Point mutations in a nanobody against a Dabb family protein from Nitriliruptor

The target is a Dabb family protein from the bacterium Nitriliruptor, and the sequence used here may be a single domain of it. Everything said below about structure and binding is calculated; none of it has been measured.

Target sequence: MIRHLVFFTARDPADLPTMRATFATLAAIPGVRGFEVGVNTRSDERTDDEPDLVVHAVLDDADALAAYKAHPIYQRSIAVVRPLRELRVAVDYEVDAPAPPPPTPPPPAS

The site lies mainly on helices. Ala14, Asp15, Pro17, Thr18, Ala21, Thr22 and Thr25 form one part of it, and Arg76, Val80, Pro83 and Leu84 another, with Asp12 in a neighbouring loop. The surface is therefore mixed: acidic at Asp12 and Asp15, basic at Arg76, and largely nonpolar around Ala21, Val80 and Leu84.

The binder is a nanobody of 113 residues, numbered sequentially along the chain rather than by an antibody scheme.

Starting binder sequence: EVQLVESGGGVVQPGGSLRLSCVASRIDSSLDLMAWYRQTPGNQRDWLATIDYFGFTAYADSVKGRFTVSRDNAKNTVYLQMNSLRPEDTALYYCRDSTHKYWGQGTLVTVSS

In the starting model, binder Leu33 (CDR1) rests against target Thr18, Val80 and Leu84. In CDR2, Thr50 hydrogen-bonds to Thr18, Asp52 forms a salt bridge with Arg76, and Phe56 covers Thr25 and Arg76. In CDR3, Arg96 pairs with Asp12 and Asp15, Ser98 hydrogen-bonds to Asp15, and Lys101 forms a salt bridge with Asp15 while lying against Arg11. Three framework residues contribute as well: Tyr37 hydrogen-bonds to the backbone of Ala14, Trp47 packs against Pro17 and Ala21, and Trp103 packs against Ala14. This binder is the first parent sequence.

Step 1 tests the mutation F54E in CDR2. The Phe54 side chain only grazes target Arg76. With F54E installed, the binder is predicted to prove an equivalent binder, and the parent sequence is kept. Glu54 also no more than brushes Arg76. Opposite charge alone apparently adds little here, since no salt bridge forms.

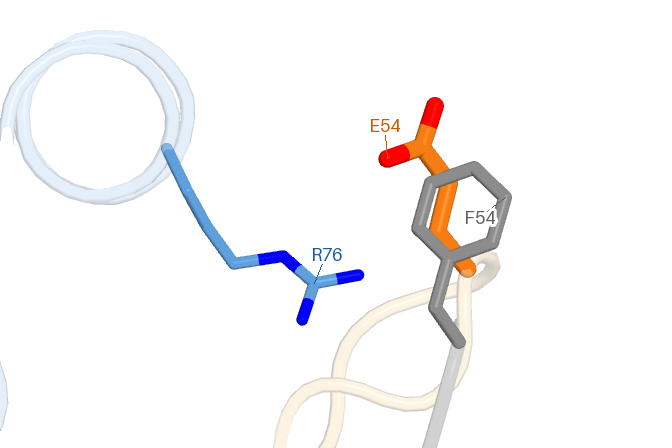
Close-up of F54E beside target Arg76, with the old side chain in gray, the new one in orange and the target in blue. Throughout, dashed lines are the polar contacts of just the one model drawn; the description keeps to bonds found in a majority of the models.

Step 2 combines D52N/F54N/F56L, all in CDR2. Asp52 holds Arg76 by a salt bridge, Phe54 skims the same residue, and Phe56 packs on Thr25 and Arg76. Benchmarked against the parent sequence, the D52N/F54N/F56L variant is predicted to rank far lower for binding, and it is not carried forward. The model gives no reliable placement for the new side chains. Asn52 lacks the negative charge that pairs with Arg76, which may contribute, but the three mutations cannot be separated.

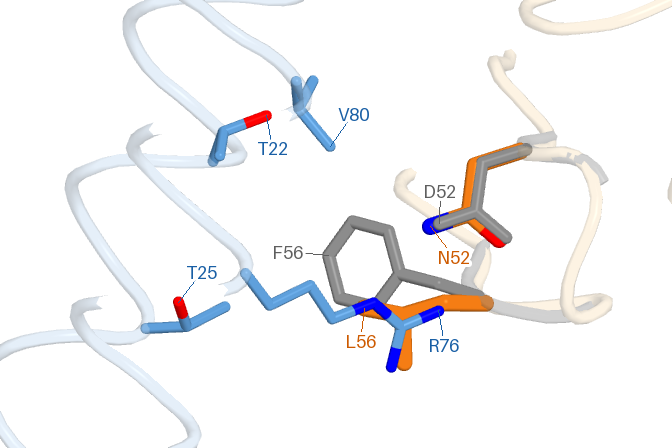
Close-up of F56L and D52N, laid onto the earlier design's pose, with target Thr22, Thr25, Arg76 and Val80.

Step 3 joins L33V in CDR1 with T50S and F56D in CDR2. Leu33 fills a nonpolar patch at Thr18, Val80 and Leu84, Thr50 hydrogen-bonds to Thr18, and Phe56 covers Thr25 and Arg76. If L33V/T50S/F56D is made, the binder is expected to bind the target much worse, so the parent sequence stands. No dependable interface is modelled. The variant loses nonpolar bulk at all three positions, a plausible shared cause, though no single mutation can be blamed.

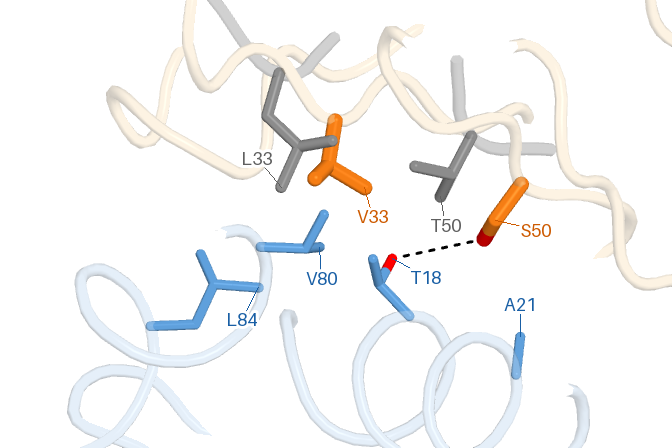
Close-up of L33V and T50S, with target Thr18, Ala21, Val80 and Leu84.

Step 4 brings together D52E, F56Y and S98H. The parent residues are Asp52, paired with Arg76; Phe56, packed on Thr25 and Arg76; and Ser98 of CDR3, hydrogen-bonded to Asp15. With D52E/F56Y/S98H installed, the binder is predicted to prove a far inferior binder, and the parent sequence is retained. The computed complex does not settle into a credible arrangement. Two of the mutations are conservative, keeping the acid at 52 and the aromatic ring at 56, so the contacts leave the size of the loss unexplained.

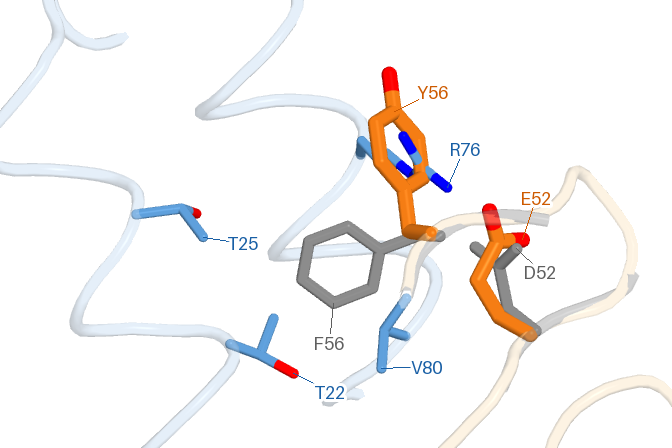
Close-up of F56Y and D52E, laid onto the earlier design's pose, with target Thr22, Thr25, Arg76 and Val80.

Step 5 makes S98P alone, in CDR3. Ser98 hydrogen-bonds to target Asp15. Benchmarked against the parent sequence, the S98P variant is predicted to rank far lower for binding, and it is set aside. Its pose cannot be trusted. Proline has no side-chain hydroxyl to replace the polar contact with Asp15, which may be part of the reason in this sequence.

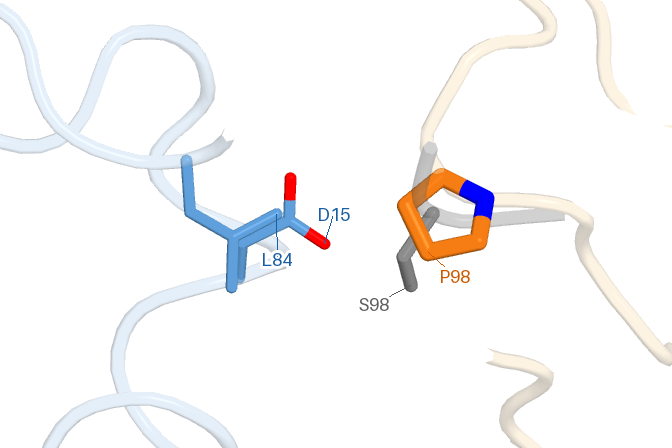
Close-up of S98P, laid onto the earlier design's pose, with target Asp15 and Leu84.

Step 6 makes L33F in CDR1. Leu33 lies against Thr18, Val80 and Leu84. If L33F is made, the binder is expected to bind the target much worse, and the parent sequence remains in place. No firm contacts are modelled for Phe33. Both residues are hydrophobic, so the likelier difficulty is size: the aromatic ring may be too large for the space that leucine occupies.

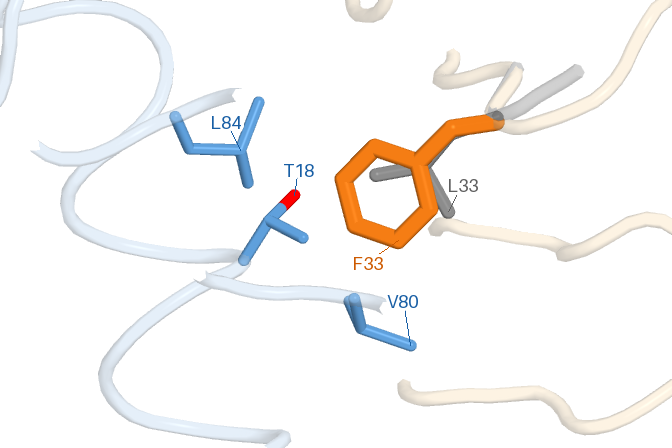
Close-up of L33F, laid onto the earlier design's pose, with target Thr18, Val80 and Leu84.

Step 7 makes A58D, at the end of CDR2. Ala58 is just within reach of target Ala21. With A58D installed, the binder is predicted to prove a far inferior binder, and the mutation is dropped. The model finds no convincing interface. Aspartate probably suits this position poorly because it sets a charged group beside a nonpolar alanine that cannot pair with it.

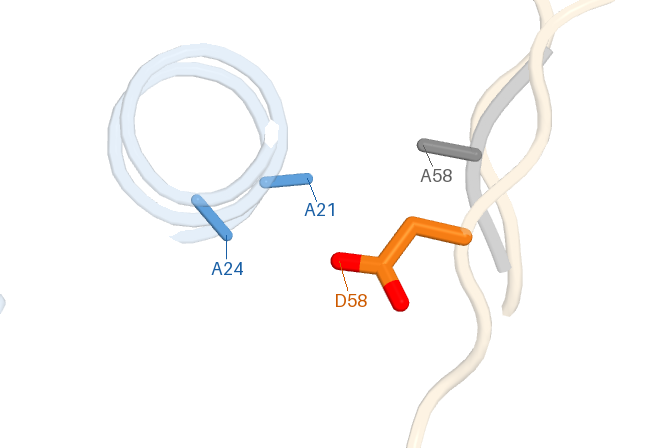
Close-up of A58D, with target Ala21 and Ala24.

Step 8 makes K101R in CDR3. Lys101 forms a salt bridge with Asp15 and also packs against Arg11. Benchmarked against the parent sequence, the K101R variant is predicted to rank higher for binding, and it becomes the new parent sequence. Arg101 gives up the salt bridge and sits near the like charge of Arg11, but it hydrogen-bonds to the backbone of Pro83, and binder Thr99 now packs on Pro83. These new contacts near Pro83 may outweigh the lost ion pair.

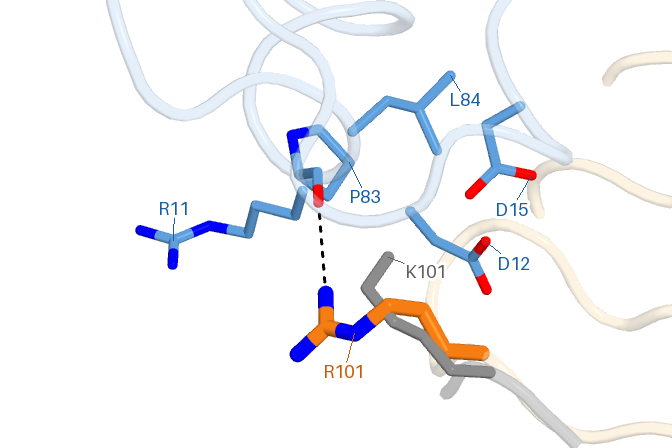
Close-up of K101R, with target Arg11, Asp12, Asp15, Pro83 and Leu84.

Step 9 combines D52Q/F56D/S98I on this new parent sequence. Asp52 still pairs with Arg76, Phe56 packs on Thr25 and Arg76, and Ser98 hydrogen-bonds to Asp15. If D52Q/F56D/S98I is made, the binder is expected to bind the target much worse, and the parent sequence is unchanged. Again no reliable pose emerges. The variant removes a charge at 52, an aromatic ring at 56 and a hydroxyl at 98; any of these losses could matter, and the step does not say which.

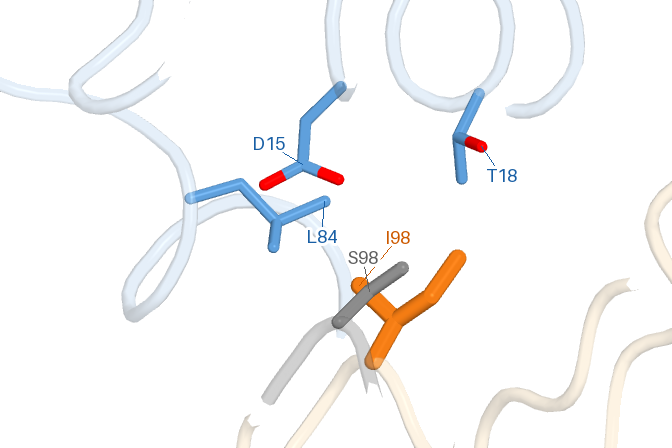
Close-up of S98I, with target Asp15, Thr18 and Leu84.

Step 10 makes T50N in CDR2. Thr50 both hydrogen-bonds to and packs against target Thr18. With T50N installed, the binder is predicted to prove an equivalent binder, and the parent sequence is kept. Asn50 maintains both contacts with Thr18, while Trp47 gains a hydrogen bond to Thr18 and Arg101 packs on Arg11. The like result is reasonable, since asparagine is also a small polar residue able to hydrogen-bond.

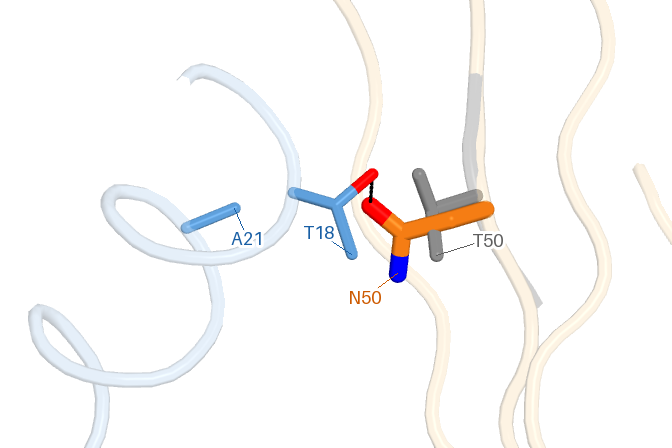
Close-up of T50N, with target Thr18 and Ala21.

Step 11 combines M34V in CDR1, T57A in CDR2 and S98P in CDR3. Met34 and Thr57 have no steady contact with the target, while Ser98 hydrogen-bonds to Asp15. Benchmarked against the parent sequence, the M34V/T57A/S98P variant is predicted to rank higher for binding, and all three mutations are carried forward. Val34 and Ala57 remain without steady contact, and Pro98 packs on Leu84. Nonpolar contact with Leu84 may help, but S98P alone fares far worse in step 5, before K101R is present. The benefit therefore depends on the surrounding sequence or on the companion mutations.

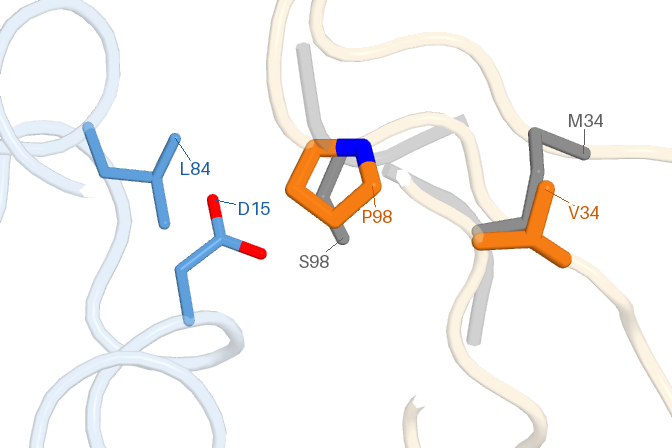
Close-up of S98P and M34V, with target Asp15 and Leu84.

Step 12 combines T50Q/R96N/P98M. Thr50 hydrogen-bonds to Thr18, Arg96 forms salt bridges with Asp12 and Asp15, and Pro98 packs on Leu84. If T50Q/R96N/P98M is made, the binder is expected to bind the target much worse, and the parent sequence stays. The modelled interface is lost as a confident prediction. Asn96 has no positive charge to offer the two aspartates, a likely contributor, although the other two mutations may share the blame.

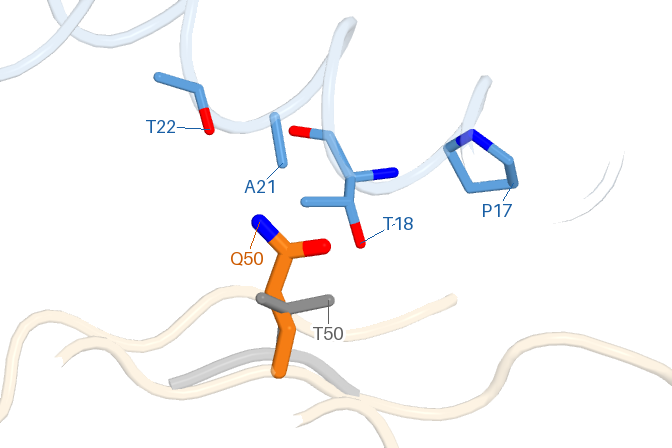
Close-up of T50Q, laid onto the earlier design's pose, with target Pro17, Thr18, Ala21 and Thr22.

Step 13 makes P98L in CDR3. Pro98 packs on Leu84. With P98L installed, the binder is predicted to prove a far inferior binder, and proline is retained. Leu98 has no trustworthy placement. Leucine is also nonpolar, so hydrophobicity alone is not enough; its longer, more flexible side chain may fit less well.

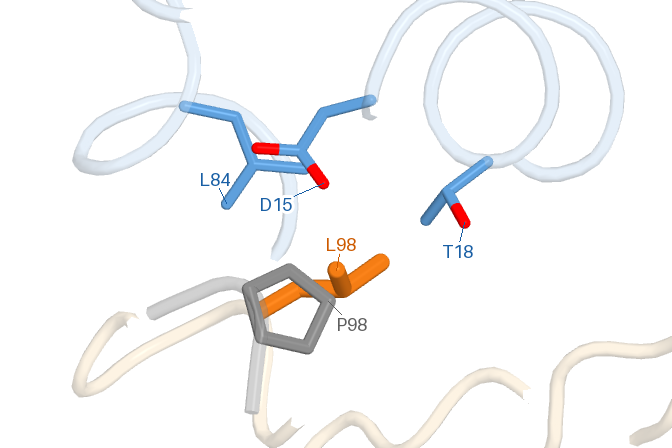
Close-up of P98L, laid onto the earlier design's pose, with target Asp15, Thr18 and Leu84.

Step 14 makes A58V in CDR2. Ala58 barely reaches target Ala21. Benchmarked against the parent sequence, the A58V variant is predicted to rank higher for binding, and it becomes the parent sequence. Val58 packs on Ala21, and Trp47 packs on Thr18 and Ala21 and hydrogen-bonds to Thr18. In exchange, packing is lost between Leu33 and Thr18, Tyr37 and Ala14, and Phe54 and Arg76. The extra nonpolar surface of valine probably suits Ala21.

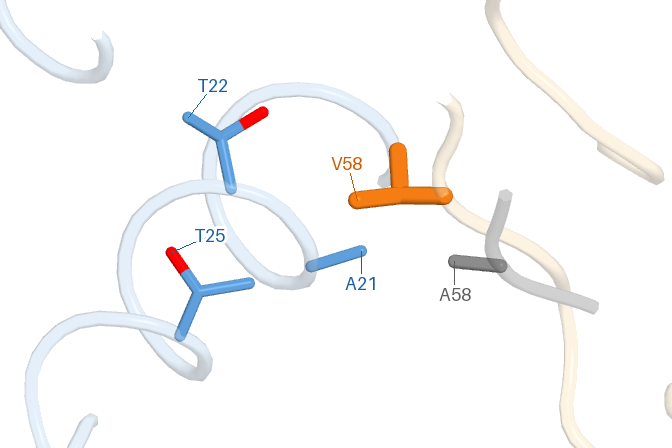
Close-up of A58V, with target Ala21, Thr22 and Thr25.

Step 15 makes P98S, restoring the original serine. In the current model Pro98 makes only slight contact with Asp15 and Leu84. If P98S is made, the binder is expected to bind the target equally well, and the parent sequence is kept. Ser98 hydrogen-bonds to Asp15, so a polar contact may compensate for the small nonpolar one.

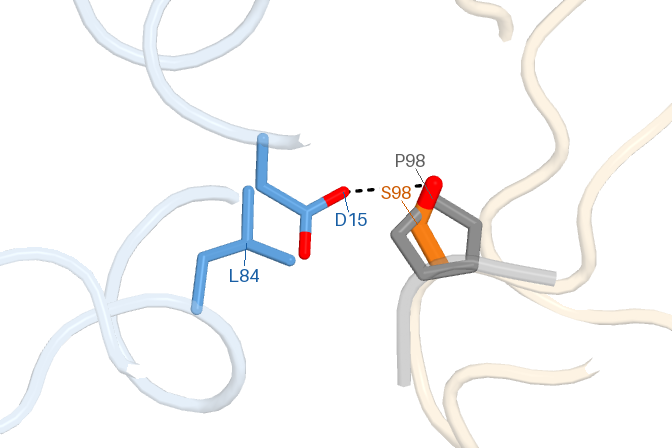
Close-up of P98S, with target Asp15 and Leu84.

Step 16 makes R96Y in CDR3. Arg96 forms salt bridges with Asp12 and Asp15. With R96Y installed, the binder is predicted to prove a far inferior binder, and arginine is kept. No solid pose is obtained. Tyrosine is neutral and cannot replace the ion pairs with the two acids, the most likely reason for the loss.

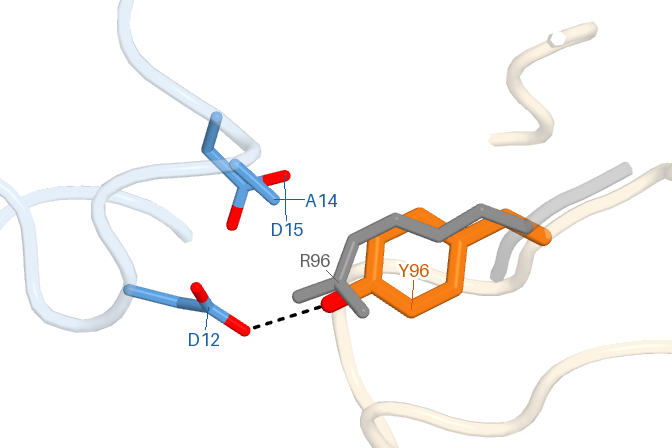
Close-up of R96Y, with target Asp12, Ala14 and Asp15.

Step 17 makes A35D in CDR1. Ala35 touches target Thr18 only lightly. Benchmarked against the parent sequence, the A35D variant is predicted to rank far lower for binding, and it is rejected. The model does not place Asp35 with any confidence. A larger, charged side chain is probably unwelcome where a small nonpolar one sits.

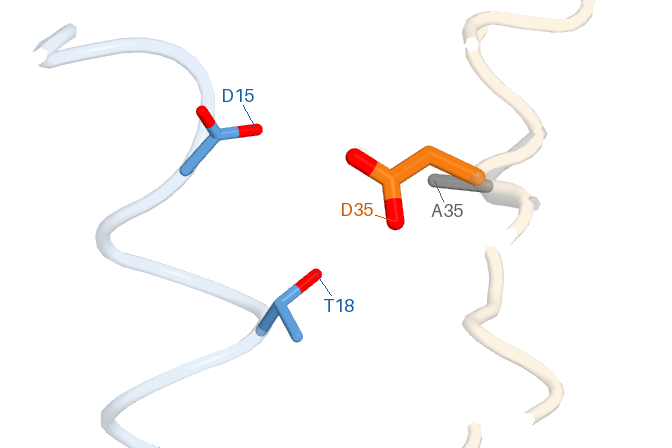
Close-up of A35D, laid onto the earlier design's pose, with target Asp15 and Thr18.

The best design overall is thus the parent sequence from step 14, which carries M34V/T57A/A58V/S98P/K101R and is predicted to bind far better than the starting binder.

Final binder sequence: EVQLVESGGGVVQPGGSLRLSCVASRIDSSLDLVAWYRQTPGNQRDWLATIDYFGFAVYADSVKGRFTVSRDNAKNTVYLQMNSLRPEDTALYYCRDPTHRYWGQGTLVTVSS

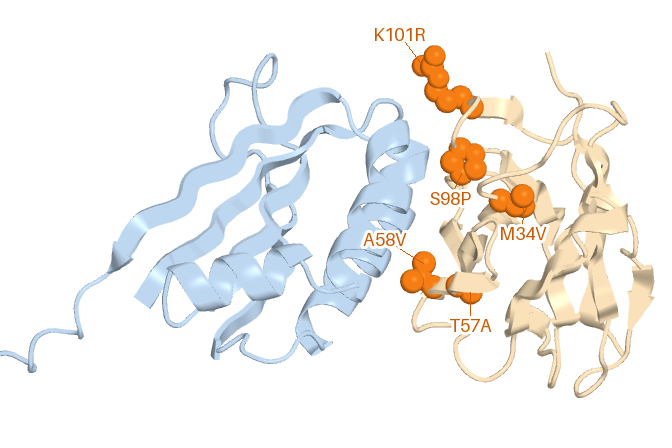
The whole final complex, with the target in pale blue, the binder in pale orange and the side chains that differ from the start as orange spheres.

Taken together, the predictions favor a binder that matches each part of this mixed surface. Position 96 needs a positive charge facing Asp12 and Asp15; the neutral tyrosine fails there by itself. Position 33 favors leucine against Val80 and Leu84, and phenylalanine is best avoided. Position 50 calls for a small polar residue that hydrogen-bonds to Thr18, with threonine and asparagine about equal. Position 58 rewards modest nonpolar bulk against Ala21 and does not tolerate aspartate, while position 35 should also stay free of that acid.

Other lessons are less certain. Phe56 packs on Thr25, Arg76 and Val80 in the final model and is worth keeping, but its replacements are tested only in combination. The same holds for Asp52, whose salt bridge with Arg76 is not among the confident contacts of the final model. At position 98, proline and serine are equivalent in the final sequence and leucine is poor, yet proline alone fails in the starting one. Arginine at 101 is preferred to lysine when introduced, although its contacts do not stand out in the final interface. Framework residues Tyr37, Trp47 and Trp103 complete the predicted interface around Ala14, Pro17, Thr18 and Ala21; they are never mutated, so their importance is inferred from contacts alone.